Nanobody variants against a Thermococcus DUF2283 protein

The starting design was a 124-residue nanobody (VHH) with no reliably modelled position on its target, a DUF2283 domain-containing protein from Thermococcus. All structures and outcomes here were computed, so every binding effect is a prediction and none is a measurement.

Target: MENNVKIIDYDPLGDSLFVRIPEGEYESSVQLDDIILDMGRINSKPGVIGLEILDASKKFKISPYLLSRGVQELHAEIKIGKKEIVVSVFIRVLQRGKRKEDRMEFLASNQGLPPLNAMI

Starting nanobody: QVQLQESGGGLVQAGGSLKLSCTASGLTFSSYAMGWFRQIARKKREFVASISSDGGSTNYLDSVKGRFIISRDDAKNTLYLQMNSLKPEDTAVYYCAASPRDLISGNPNRYIYWGQGTQVTVSS

A model of the two together, with the target as the first chain:
């Protein structure tokens, strides 16, 4: 995986956490329960160019205030297999100088996406 | 290649009106939520208005509510912004933007395609 510039953002009104690679060429979006994947191309190669996590404060048990102000790291590994899609998310926030980290795994059935492994 | 092209900007007196257009190519326009943003030099880009892909939902910056009307014509692949009762503080470069998600977000990070911008200048 190339090291691409990414944008990390939290929308407190919608309680969604968002990552996007601005250089990516968008092709389609797929919603997998509370995860939305933006599929596209990076340097003409198939990839995941965006990721949105719905209900993020509830899933990570991190307040919307802290998600708005304190996200230090957010990245994900996306494994699209023939039958299943696995999204493994890592988040780190900083609250009063203390690190709070969490990892989440999301599973969904693959309903027609070509197999692909990606990091975002 | 997706292209968004704004037009209709110009110089207008305070109290006047302008209608901005944004034509889109290289995408299925009816599948995109659309938005207008504006930028004054050396400041961050400000949300103005957004409209859902089916046209049924809109969102506006509070200071333009009642004065600006966003609309879309999917047959022409065109987004519009009718700007009425213009004030000098509306002076900016106006950008149209598209999001593949059907939401009327004011967050510029949700929009993946952007136009080049059109200048609107409102004289006192």

Numbering runs sequentially along each chain, without an antibody scheme. Each variant was built on the best design so far, called the current lead, and compared with it. Edits were in the binder's CDR3 loop unless noted.

1. The P108E variant was predicted to engage the target more strongly and became the current lead. The nanobody now had a defined pose, yet E108 made no lasting contact with the target. Removing the proline may have let the loop take a more suitable shape, but the contacts do not explain the gain.

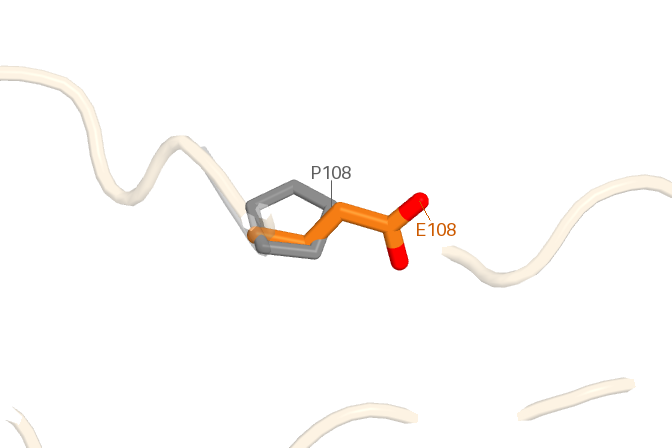
Close-up of P108E, with no target residue near enough to draw; close-ups show the old side chain in gray, the new one in orange and target residues in blue. The close-ups each come from a single predicted structure, whose polar contacts are dashed; the discussion ignores those that don't recur across predictions.

2. With R101T installed, the nanobody was predicted to be a far inferior binder. R101 had lain against target I36 and formed salt bridges with target D38 and E52. Threonine is short and uncharged, so it probably could not serve this acidic pair, and the pose became uncertain.

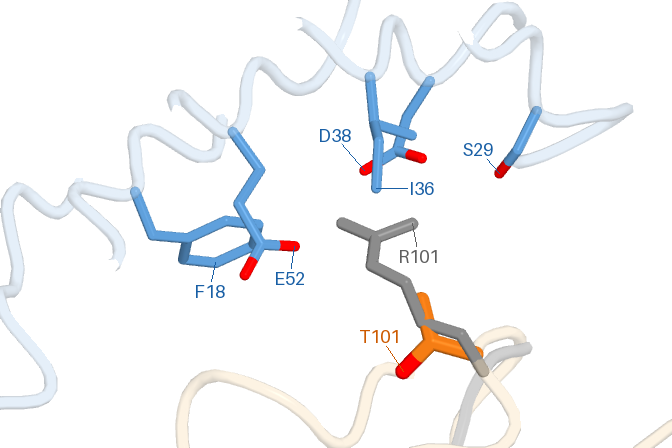
R101T laid onto the earlier design's pose, with target I36, D38 and E52.

3. With S105P in place, predicted binding stayed about level, and the edit was not kept. S105 had hydrogen-bonded to target D11, whereas proline made no consistent contact. That bond appeared to be dispensable.

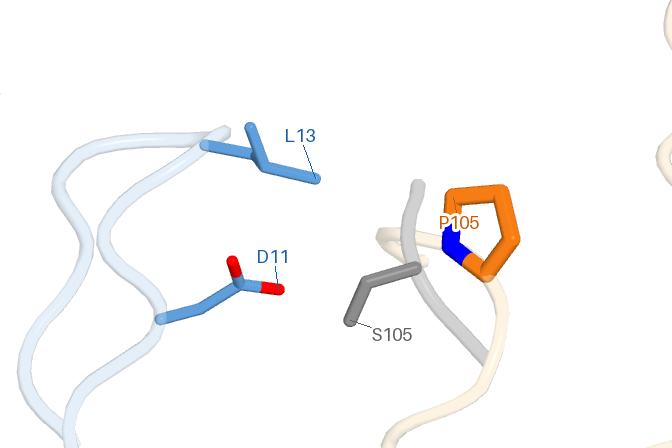
S105P with target D11 and L13.

4. The predicted verdict on R101L/R110S was a large loss. Besides the R101 salt bridges, it removed those from R110 to target D9 and E52. R110 had also hydrogen-bonded to target S16 and rested on F18. No dependable pose remained, plausibly because two positive charges had been taken from an acidic surface.

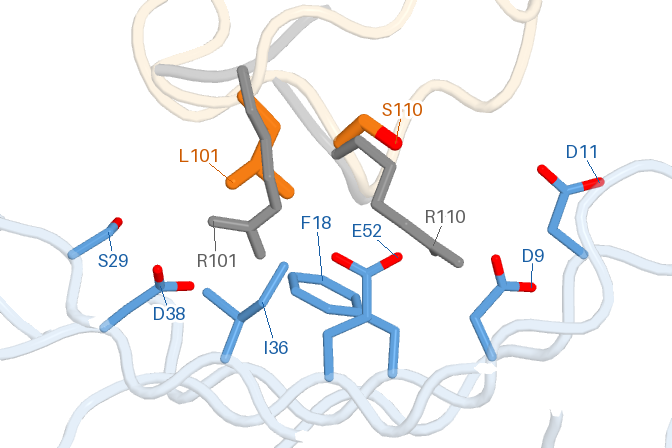
R101L/R110S laid onto the earlier design's pose, with target D9, F18, D38 and E52.

5. The R110I substitution sharply reduced predicted affinity. The model could not place the nanobody with confidence, even with R101 intact. Isoleucine offers a nonpolar surface for target F18 but no charge or hydrogen-bond donor for D9, E52 and S16, suggesting that R110's polar tip was important in its own right.

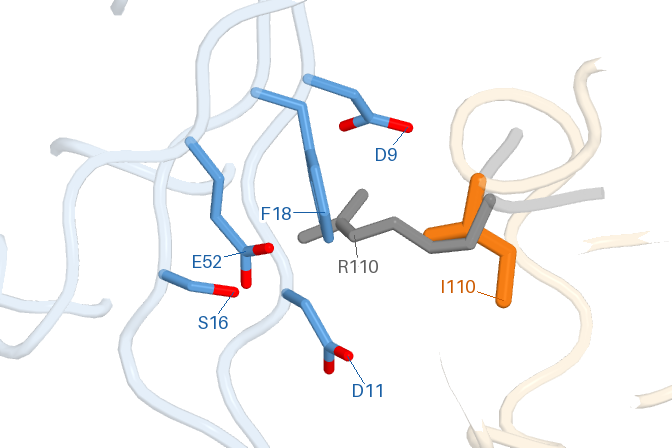
R110I with target D9, S16, F18 and E52.

6. By the model's reckoning, N109L/I112L was a weaker binder than the current lead. N109 had sat against target I7 and D9, and I112 against target Y26. The variant had no settled pose. Leucine removed a polar amide at one position and shifted the branching at the other, and either change could have been responsible.

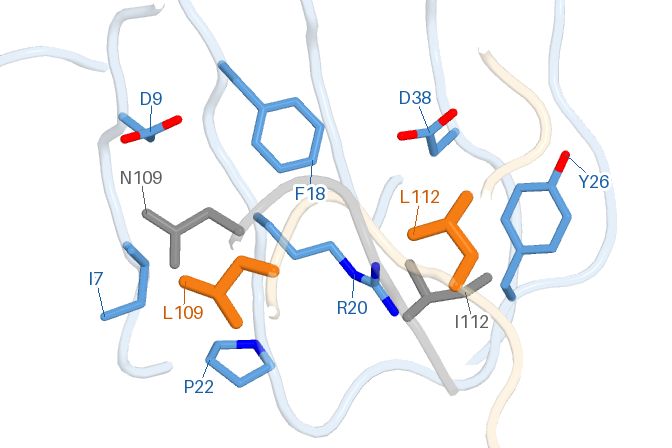
N109L/I112L with target I7, D9, R20 and Y26.

7. The P100V variant's predicted engagement with the target faded. P100 had rested against the ring of target Y26, and with valine the pose was no longer well defined. Both residues are nonpolar, so the cause may have been valine's branching close to the backbone or the loss of proline's constraint on the loop.

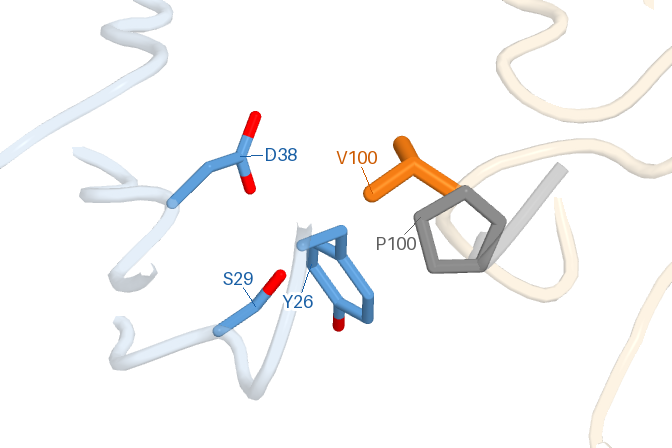
P100V laid onto the earlier design's pose, with target Y26, S29 and D38.

8. With R101Q/I112V installed, the design was predicted to be a much poorer binder. Its placement became unreliable. Glutamine can hydrogen-bond but cannot form salt bridges with target D38 and E52, and valine offered less surface to target Y26. The result fit a need for charge at 101, though the two effects were not separated.

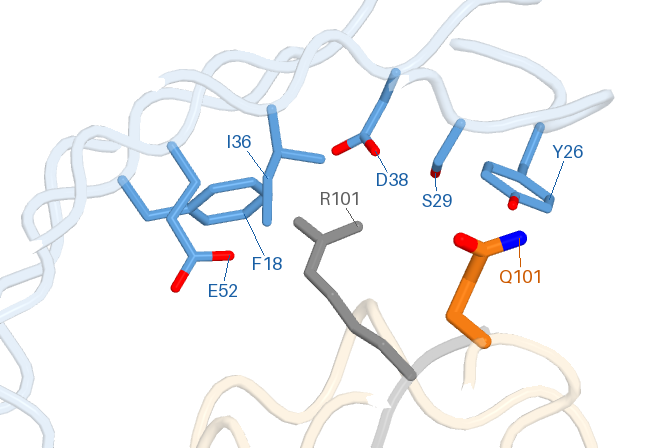
R101Q with target Y26, I36, D38 and E52.

9. With N107H in place, predicted binding rose, and the variant became the current lead. N107 had hydrogen-bonded to target D9. Histidine kept that bond and also packed against target D9 and D11. Its ring probably suited this acidic strand by adding contact surface while remaining a hydrogen-bond donor.

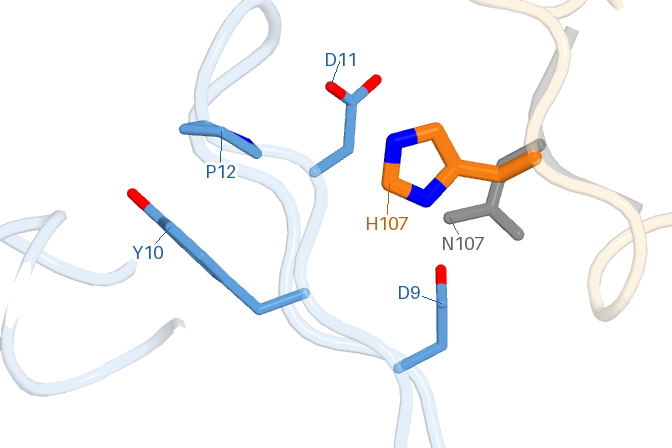
N107H with target D9, Y10, D11 and P12.

10. For S99A/I104G the computed verdict was a gain, and both edits were carried forward. Neither original residue had held a steady contact, nor did A99, but the G104 backbone hydrogen-bonded to target D11. Binder H107 also gained a bond to D11, while N109 stopped touching target D9. Glycine may have let the loop settle closer, although its share of the gain was not isolated.

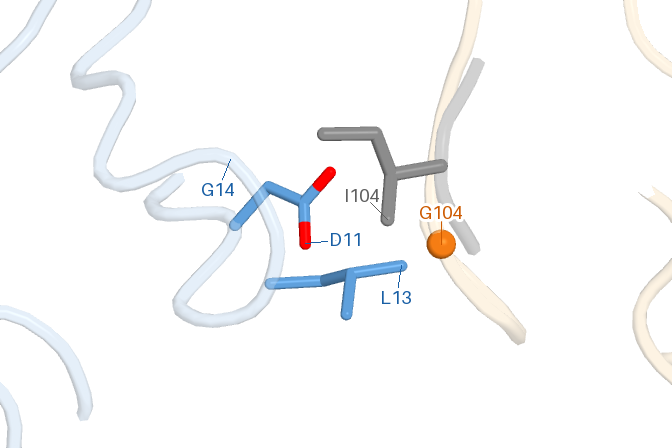
I104G with target D11, L13 and G14.

11. The R110H/Y113R substitutions greatly reduced predicted affinity. In the current lead, R110 bonded to the backbone of target D9 and S16 in addition to its earlier contacts, while Y113 only grazed target Y26. The variant lacked a reliable pose. Histidine is shorter than arginine and mostly uncharged, a likely cause, though Y113R may have contributed.

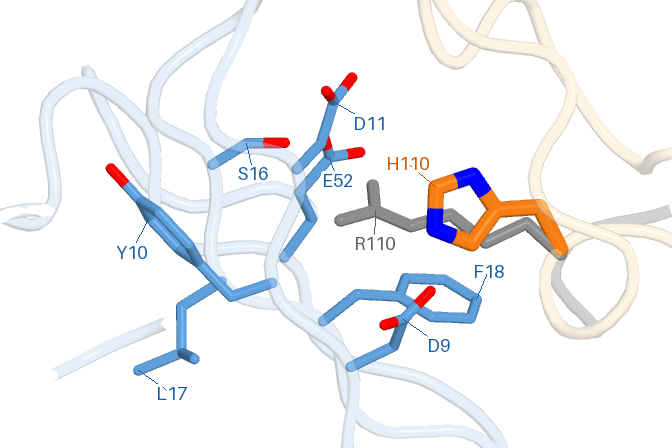
R110H with target D9, S16, F18 and E52.

12. The model rated the reversion H107N a far weaker binder than the current lead. Asparagine still bonded to and touched target D9 but lost both the hydrogen bond and the packing with D11. R110 also lost its bonds to the backbone of target D9 and S16. New contacts from binder Y111 and I112 to target R20 did not compensate. H107 thus seemed both to hold D11 and to help seat R110.

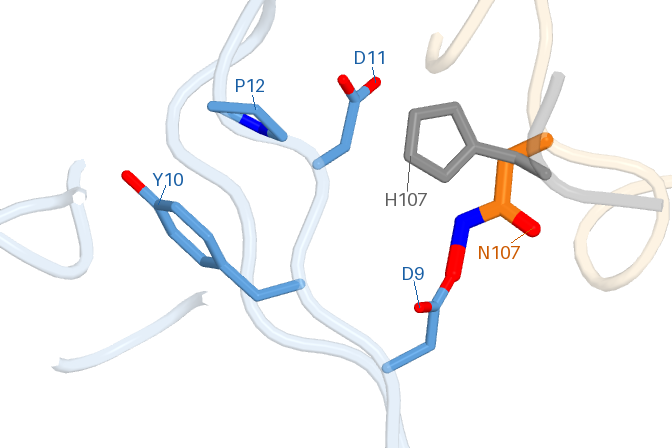
H107N with target D9, Y10, D11 and P12.

13. The G104R variant's engagement with the target was predicted to weaken greatly. Arginine leaned on target L13, and the backbone hydrogen bond to target D11 disappeared. Despite the nearby acid, no salt bridge took its place. The earlier isoleucine had also lacked that bond, suggesting that bulk here kept the backbone from approaching D11.

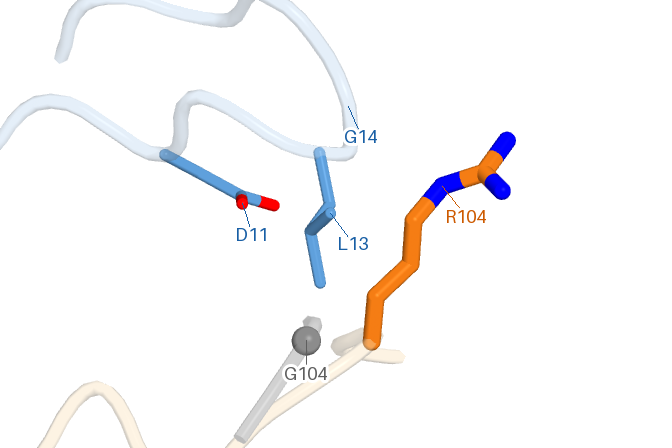
G104R with target D11, L13 and G14.

14. With N109F/R110W installed, the nanobody was expected to be a far worse binder. N109 had touched target I7, and R110 had paired with target D9 and E52. The model found no convincing pose. Aromatic rings might seem suited to target I7 and F18, but tryptophan cannot replace the salt bridges. The effect of N109F alone remained unknown.

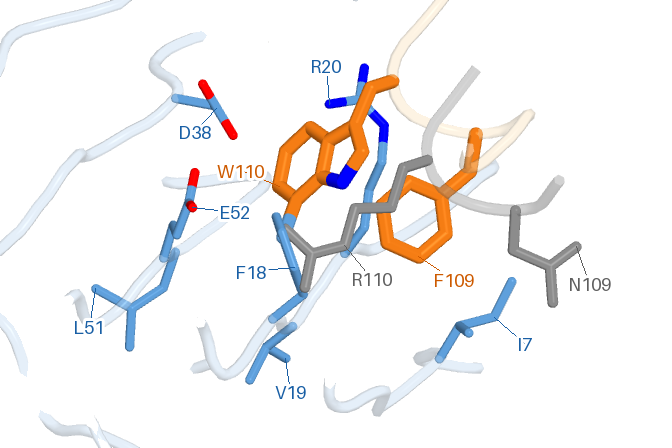
N109F/R110W with target I7, F18, R20 and E52.

15. With Y32V/I112R in place, predicted binding fell steeply. Y32, in CDR1, had only brushed target Y26, while I112 had packed against it. The pose became uncertain. Arginine put a positive charge on a nonpolar contact near target R20, which may have been unfavorable, but Y32V could share the responsibility.

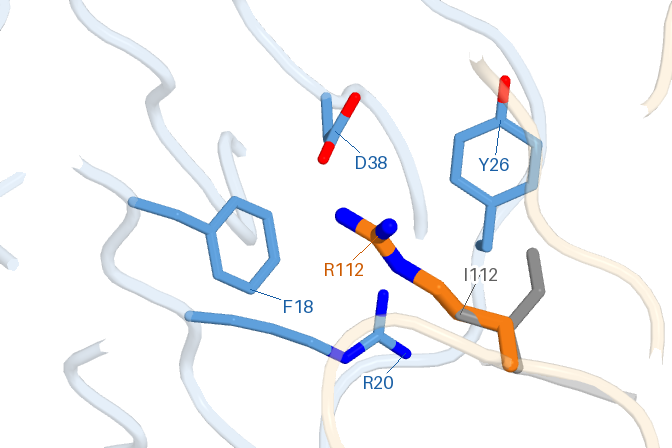
I112R laid onto the earlier design's pose, with target F18, R20, Y26 and D38.

16. The predicted verdict on P100L/Y113W was a gain, making it the current lead. L100 kept the contact with target Y26 and extended to D38, and W113 packed against Y26 where tyrosine had scarcely reached it. Binder R110 added packing with target D9, and I112 with target R20. The larger side chains probably filled the space around Y26 better, with leucine offering a reach that valine lacked. Neither edit was tested alone.

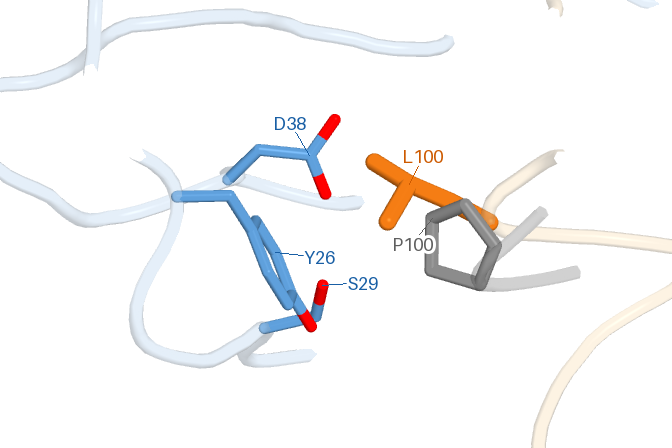
P100L with target Y26, S29 and D38.

17. The L100A/H107N substitutions strongly reduced predicted affinity. A100 still touched target Y26 but no longer reached D38, and N107 held target D9 but not D11. R110 lost its packing and backbone bond with D9, and I112 lost its contact with target R20. H107N alone had already caused a large loss, so the cost of L100A was unclear.

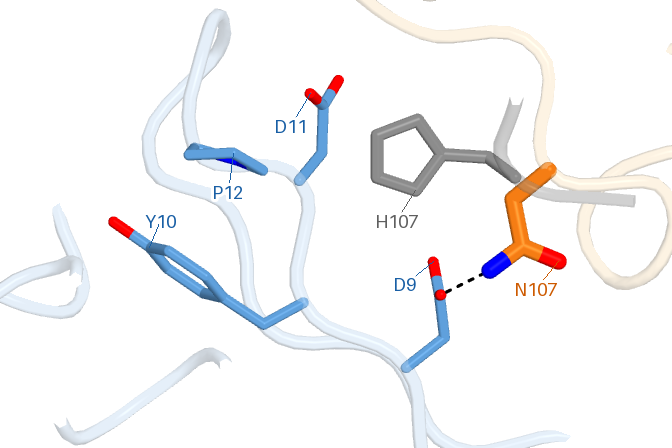
H107N with target D9, Y10, D11 and P12.

The best design overall was variant 16, carrying S99A/P100L/I104G/N107H/P108E/Y113W. It was predicted to bind far better than the start, with a confidently modelled interface formed by CDR3.

Final nanobody: QVQLQESGGGLVQAGGSLKLSCTASGLTFSSYAMGWFRQIARKKREFVASISSDGGSTNYLDSVKGRFIISRDDAKNTLYLQMNSLKPEDTAVYYCAAALRDLGSGHENRYIWWGQGTQVTVSS

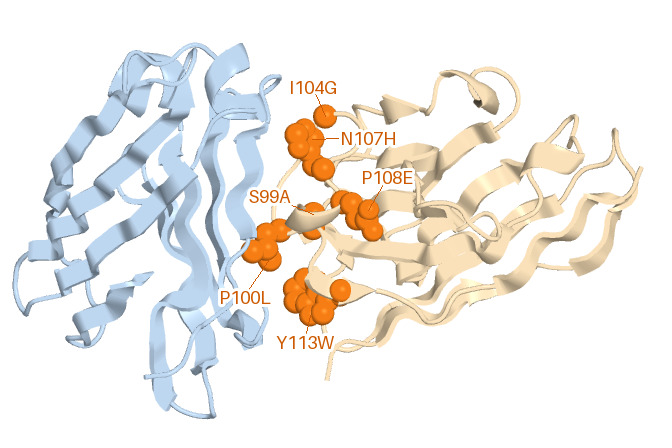
The whole final complex, with the target in pale blue, the binder in pale orange and side chains that differ from the start as orange spheres.

The predictions favored a binder that met the target's acidic strands with two arginines. Binder R101 paired with target D38 and E52, bonded to S29 and lay on I36. Binder R110 paired with target D9 and E52, bonded to S16 and rested on F18. Beside them, the model favored histidine at 107 to span target D9 and D11, and glycine at 104 to offer its backbone to D11, which binder L103 also touched.

Around target Y26, the predictions favored sizeable nonpolar side chains in binder L100, I112 and W113, although that evidence came mostly from paired edits. Binder N109 touched target I7 and bonded through its backbone to R20. Glutamate was preferred to proline at 108 despite making no steady contact, and 105 tolerated proline. The changes to avoid, on these predictions, were replacing either arginine, returning 107 to asparagine, putting a bulky residue at 104 and placing valine at 100.